Recognition of ribosomal protein uL22 by a helical minibinder

A phenylalanine at the end of a helix is the landmark of this site on bacterial uL22, a protein of the large ribosomal subunit. Beside its ring runs a hydrophobic strip of isoleucine, methionine and leucine, bordered by charged side chains. The structures and binding outcomes described here are all computed predictions, with no measured affinities behind them.

The target sequence is: METTIIQRYIHTSPRKLRLVADMVRMSTPDKALEILKFTRNYASTDLKKAVESAIASGKQKGMEKINFKSVEINEGPRLKRMRAGSRGRGKPYKRRMSHIKIVLTDGKEGK

The starting binder, 88 residues long, is: SDELYEAYENAQTDEEQSQAIQDIYRSVGLSEMTAAYVAFIVQVQNQYDDESAYEGVDFDEVKRRFLGAESSEEAREISRETKAKLDQ

Folding the sequences together gives this model.
Amino acid sequence: METTIIQRYIHTSPRKLRLVADMVRMSTPDKALEILKFTRNYASTDLKKAVESAIASGKQKGMEKINFKSVEINEGPRLKRMRAGSRGRGKPYKRRMSHIKIVLTDGKEGK
Amino acid sequence: SDELYEAYENAQTDEEQSQAIQDIYRSVGLSEMTAAYVAFIVQVQNQYDDESAYEGVDFDEVKRRFLGAESSEEAREISRETKAKLDQ
């Protein structure tokens, strides 16, 4: 069995979220929550909520021994910067948006 | 696990904090160099909020260097070099 959680329009850049997601993939969902306790930024908070939701969804379906199948971070929409006559000075707009997709599995396909 | 949690909360230097995080991660099954890498990324995420600081760093390469390191000293050198780039 599998369960999928998608959280959209996260106000954290894909780059920062991908670093946190990379840490999370190195462990099981339950242990990943322990890892995320020690990362104190918005990226870890958003990913922690997504992992918690995925675990709850899997348990509601009766899944046991839940593992990550995938953790994907995709870029969301950004506001276009108004064109300036004198060119921007490379001061980037900081808060890009991301989408988080988590797929959990119990390894029991077709059973 | 209570003792590891207390070490983390009581850490007063980056080095003490890094060691406490590594000890926690080894306790959940991460290898020595994986724990060092993850502890480093936790510190980077907590200390560098400005995304523009990240533009000068190839984090895929940093990960490969950490996981291929042969000693704790090499891992600390990678950490120091990477933080220097982030500080630019």

The binder's first two helices meet the target around F38 and I35, its third lies across target L19 and M23, and the following loop and fourth helix reach target K16 and D22. Each mutant is compared with the template, the best design so far, which is initially the starting binder.

The first mutant, E51D+Y54F, alters the loop after helix 3. Binder E51 hydrogen-bonds to target S13 and forms a salt bridge with R96, while binder Y54 rests on target L19. The predicted call is essentially no change in binding, and the template stays. D51 keeps the bond to S13, and F54 lies against target R15, K16 and L19. The R96 salt bridge is lost, as is one between binder D49 and target K16, so these ion pairs may be worth little, or the new packing may offset them.

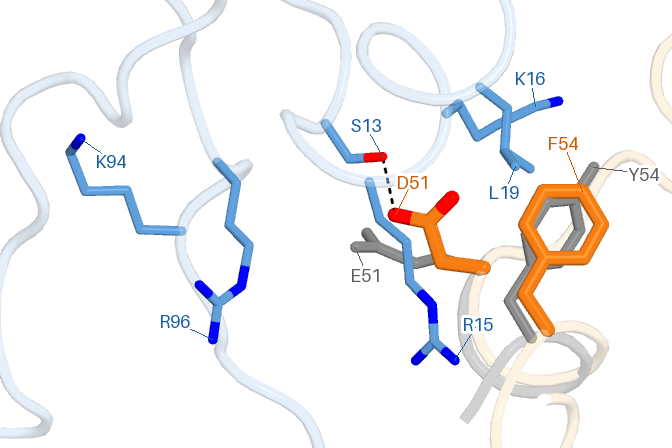
E51D+Y54F near target S13, R15, K16, L19 and R96, with old side chains in gray, new ones in orange and target residues in blue. Throughout, dashed lines are the polar contacts of just the one model drawn; a bond that most other predictions lack is treated as absent in the text.

T34Q lengthens a threonine on binder helix 3 that only grazes target M26. With T34Q installed, the design is expected to prove an equivalent binder, and the swap is not kept. The glutamine finds no lasting partner, which suggests that little is given up or gained.

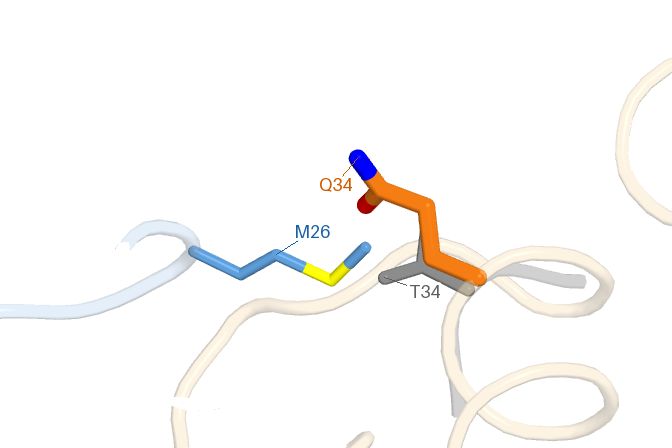
T34Q beside target M26.

I41T+N46G changes helix 3, where binder I41 covers target L19 and M23 and binder N46 hydrogen-bonds to the backbone of target F38 and R40. Under these swaps, predicted binding is worse. The mutant cannot be placed reliably on the target, so its contacts are unknown. Threonine offers less hydrophobic surface, and glycine removes a bonding side chain while tending to loosen a helix; either could be responsible.

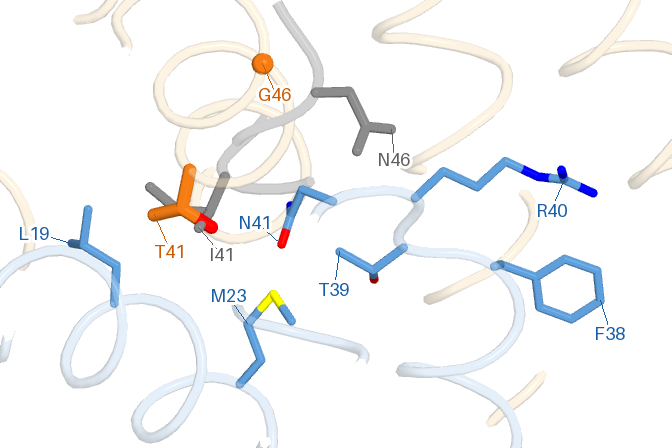
I41T+N46G with target L19, M23, F38 and R40.

Y37A+Y54I replaces a pair of binder tyrosines. Y37, on helix 3, hydrogen-bonds to target D22 and leans on M26, and Y54 reaches from the loop to target L19. Swap in both and the design ends up a far weaker binder by prediction, with no dependable bound structure. Since position 54 accepts phenylalanine in the first mutant, its ring may be what matters there, but the loss of Y37 could equally explain the drop.

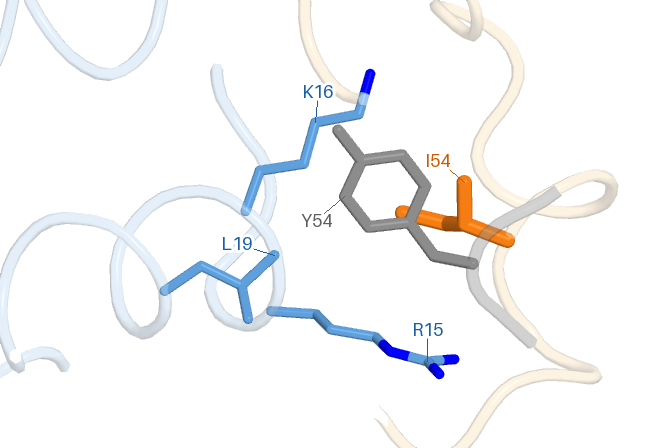
Y54I with target R15, K16 and L19.

Y25T+E51K shrinks a helix 2 tyrosine that lies on target I35 and bonds to its backbone, and reverses the charge of the loop glutamate paired with target R96. The predicted call is reduced binding. The modelled placement is too uncertain to show why. Uncovering I35 is one plausible cost, and bringing lysine toward target R15, K94 and R96 is another.

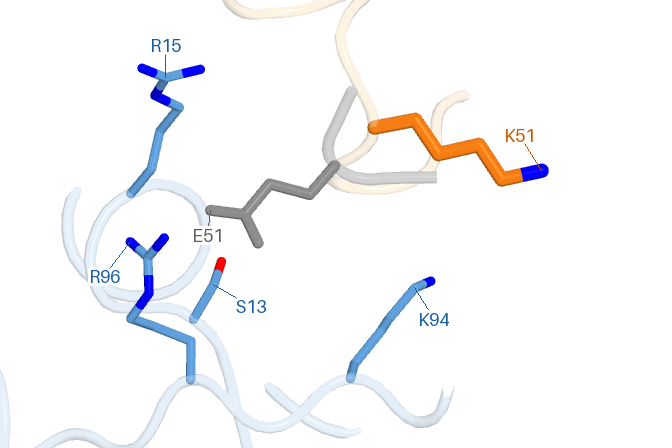
E51K among target S13, R15, K94 and R96.

E51P puts proline in place of that same glutamate, the partner of target S13 and R96. With proline installed, the design is computed to bind about equally well, leaving the template unchanged. P51 nestles against target S13 and K16 with neither hydrogen bond nor salt bridge, so the polar contacts at this position appear dispensable.

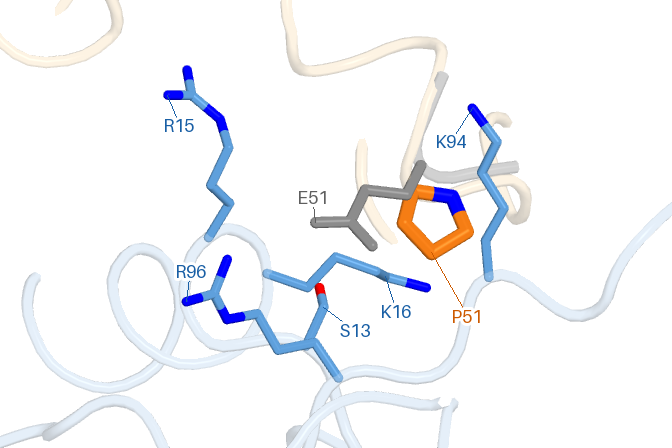
E51P with target S13, K16 and R96.

N46Y+Y48H alters the end of helix 3 and the adjoining loop. Binder N46 bonds to the backbone of target F38 and R40, whereas binder Y48 merely brushes target K16. Under this pair, modelled binding is worse, and no trustworthy complex emerges. Both mutants that replace N46 fare poorly, hinting that its small amide suits the target backbone, although neither tests it alone.

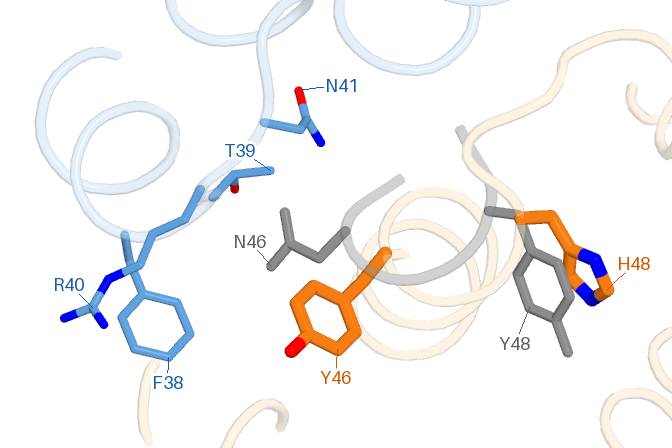
N46Y+Y48H with target F38, T39, R40 and N41.

Y25W enlarges the helix 2 ring that covers target I35 and bonds to its backbone. Swap in tryptophan and the mutant is predicted to bind much like the template, which is retained. W25 gives up the hydrogen bond but stays on I35 and extends to target S27. A broad aromatic face seems able to serve here without the hydroxyl.

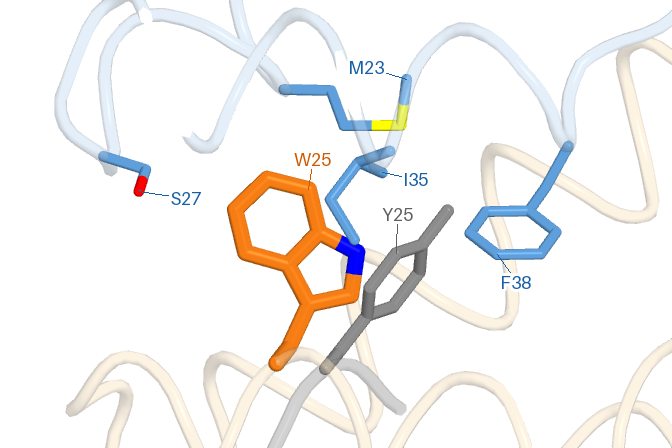
Y25W with target M23, S27, I35 and F38.

E51D, now by itself, shortens the loop glutamate that reaches target S13 and R96. The predicted call is no appreciable effect, and the swap is set aside. Here the aspartate loses both polar links and simply touches target K16, further evidence that the R96 salt bridge contributes little.

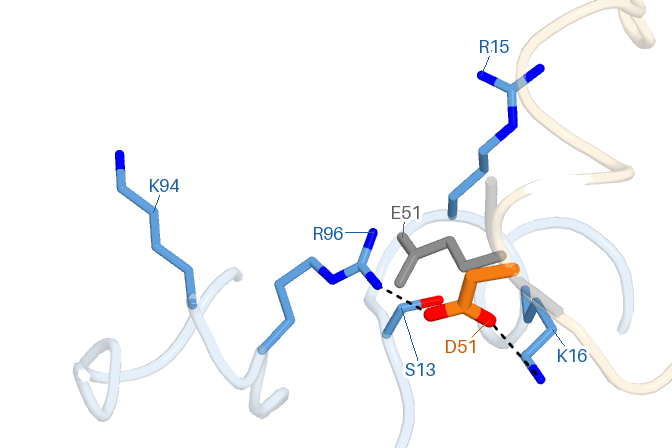
E51D with target S13, K16 and R96.

V28L+I41L exchanges two beta-branched binder residues for leucine. V28, on helix 2, touches target K31 and bonds to it through the backbone; I41, on helix 3, spans target L19 and M23. With both leucines installed, the design is predicted to prove a far superior binder, and it becomes the template. L28 keeps only the backbone bond and L41 only the M23 contact. Elsewhere, binder L30 settles on target I35 and binder Y54 gains a backbone bond to target R15, while binder V42 and Q45 lose some packing. These shifts do not readily explain so large a gain. Leucine's greater preference for helices may help, but neither swap can be credited separately.

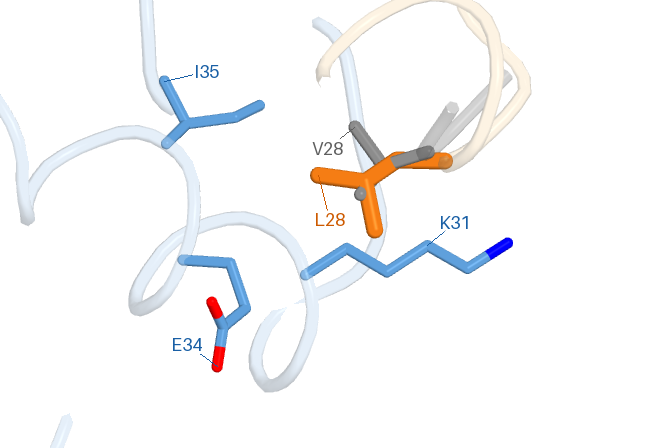
V28L with target K31, E34 and I35.

K63E reverses the charge of the helix 4 lysine that forms a salt bridge with target D22. Under K63E, predicted binding is far worse. The glutamate pairs with target R25 and touches M26, but it also sits close to D22, which loses its hydrogen bond from binder Y37. Repulsion between the carboxylates and the broken links to D22 probably outweigh the new salt bridge.

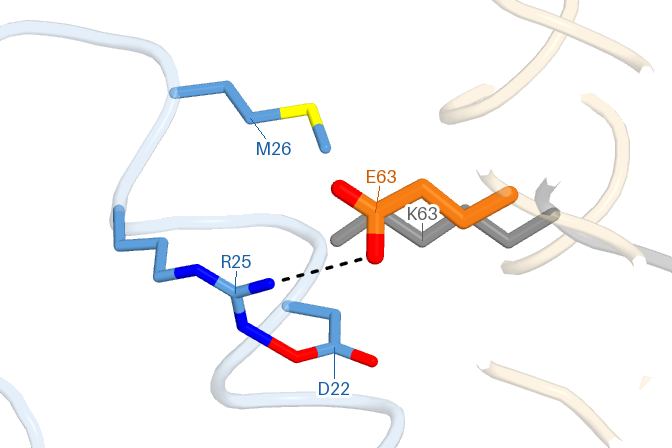
K63E with target D22, R25 and M26.

Y25H+F59I changes binder Y25, which now lies on target F38 as well as I35, and binder F59, which reaches from helix 4 to target L19. Swap in this pair and the design ends up a much weaker binder in the computation, without a reliable bound arrangement. Histidine is smaller and more polar than tyrosine, and isoleucine lacks phenylalanine's reach, so hydrophobic cover may fail at either end of the strip.

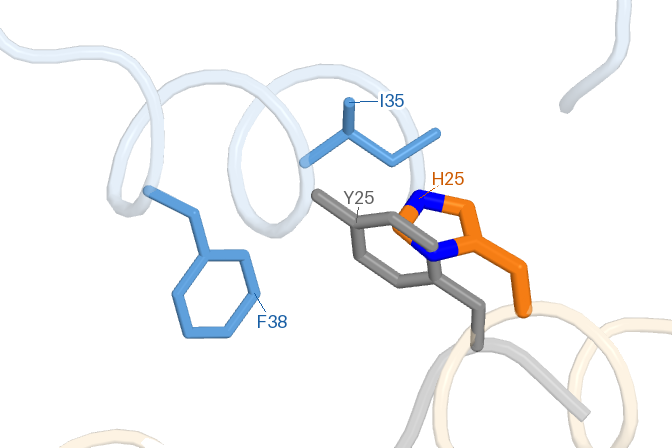
Y25H with target I35 and F38.

V42S+Q45H lies on helix 3, where binder V42 touches target F38 and binder Q45 rests on target T39 and bonds to N41. The predicted call is about the same binding, so the template stands. S42 hydrogen-bonds to target T39 and the F38 backbone, while H45 keeps the N41 bond and spreads onto target L19 and V20. These contacts may compensate for the valine's lost packing.

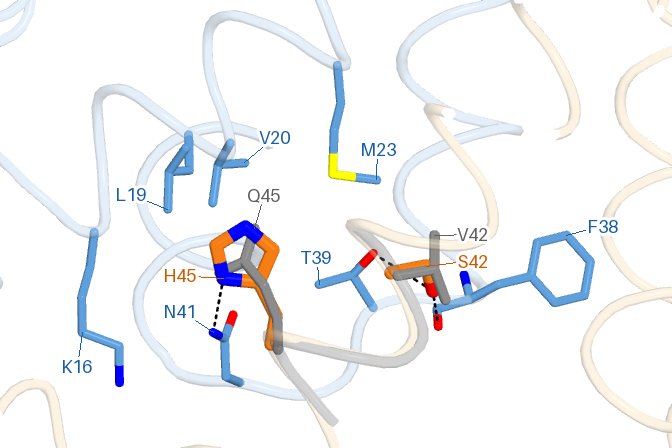
V42S+Q45H with target L19, V20, F38, T39 and N41.

I24M+T34M introduces methionine at binder I24, on helix 2 against target F38, and at binder T34, which now sits against target M26. With these installed, the design is expected to prove a far inferior binder. M24 reaches target I35 as well as F38, but M34 only skims target D22 and M26. Binder Y25 loses its F38 contact and shifts its hydrogen bond to the backbone of target M23, and binder L30 leaves I35. The longer chain at 24 may crowd its neighbors, though the swap at 34 could share the blame.

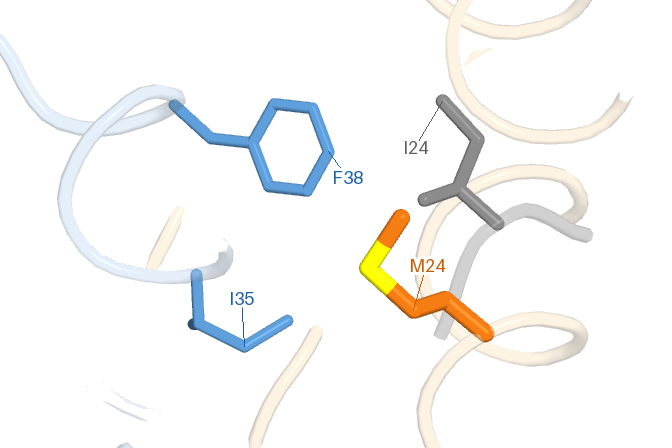
I24M with target I35 and F38.

I21L moves the branch point of a helix 2 side chain that scarcely reaches target F38. Under I21L, predicted binding is better, and the swap joins V28L+I41L in the template. L21 now makes steady contact with the ring; farther away, binder E51 touches target R15 and binder Y54 loses its bond to that residue. Because leucine and isoleucine are the same size, a better fit around F38 is the likely reason.

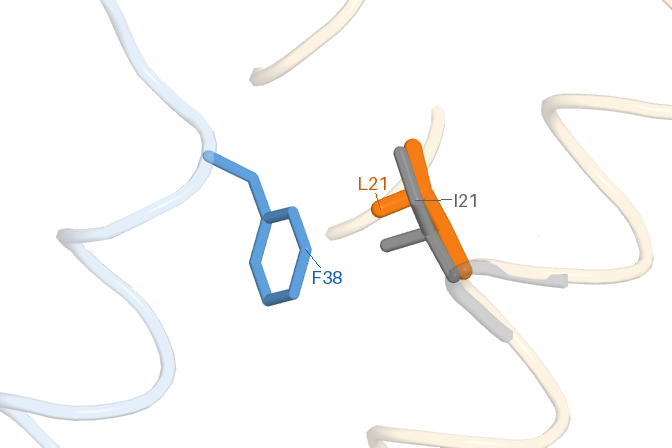
I21L beside target F38.

Y25F+T34Y removes the hydroxyl from binder Y25, which covers target I35 and F38 and bonds to the I35 backbone, and puts a ring on binder T34, next to target M26. Swap in both and the design ends up a stronger predicted binder, becoming the new template. F25 preserves the packing, while Y34 lies on M26 and bonds to the backbone of target D22. Binder Y37 shifts from M26 onto D22, and binder L41 and V42 pick up target L19 and T39 respectively. A rigid ring at 34 may hold contacts that flexible glutamine and methionine do not, but its share of the gain is not isolated.

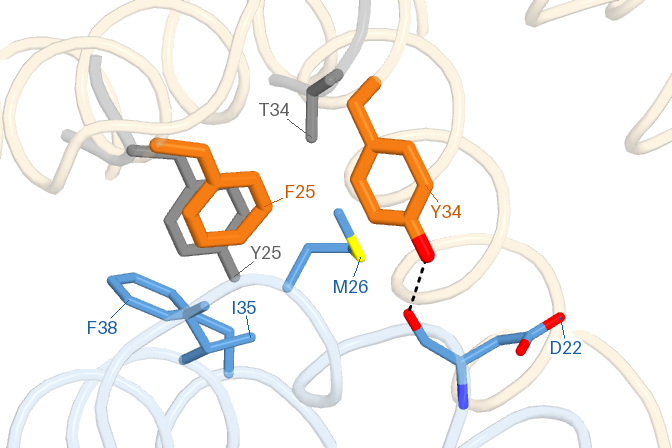
Y25F+T34Y with target D22, M26, I35 and F38.

L30F+E51P alters two binder loops, where L30 rests on target I35 and E51 now makes only glancing contact with target R15. The predicted call is reduced binding, and the template is kept. F30 touches target S27 and I35, and P51 meets target S13 and K16. Along helix 3, binder Y37, V38 and L41 lose their packing on target D22, M23 and L19 respectively. As E51P is neutral on an earlier template, suspicion falls on the bulkier F30, which may displace that helix.

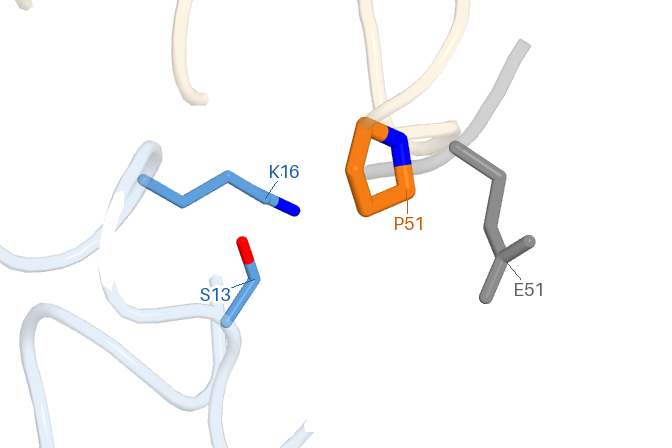
E51P with target S13 and K16.

The best design overall carries I21L+Y25F+V28L+T34Y+I41L. Its interface is modelled with confidence, and it is predicted to bind far better than the start.

Its sequence is: SDELYEAYENAQTDEEQSQALQDIFRSLGLSEMYAAYVAFLVQVQNQYDDESAYEGVDFDEVKRRFLGAESSEEAREISRETKAKLDQ

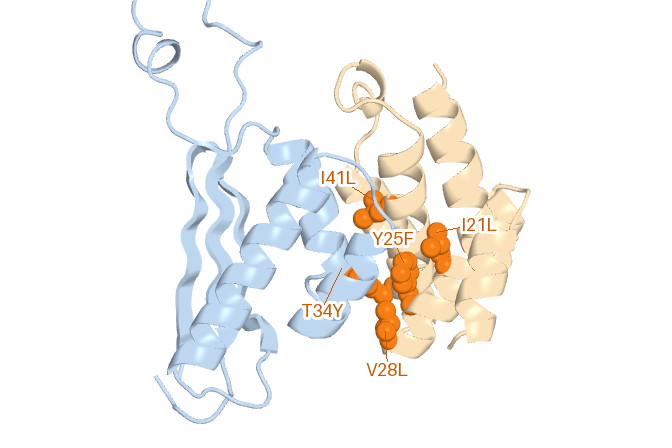
The whole final complex, with the target in pale blue, the binder in pale orange and side chains that differ from the start as orange spheres.

The predictions favor a close-fitting hydrophobic collar around target F38 and I35, built from binder Y5, Y8, L21, I24, F25, L30 and V42, with binder L28 beside target K31. The rest of the strip, target M23 and L19, suits aliphatic side chains at binder 38 and 41 and, judging from paired swaps, aromatic rings at 54 and 59. At the polar borders, they favor a positive charge at binder 63 and tyrosines at 34 and 37 around target D22, and asparagine at binder 46 against the target backbone. Binder 51 accepts aspartate or proline, and 42 and 45 accept serine and histidine together. The clearest thing to avoid is an acid facing target D22. Paired swaps also caution against small or polar replacements at binder 25 and 41, losing the rings at 37, 54 or 59, replacing N46, methionines at 24 and 34, and extra bulk at 30.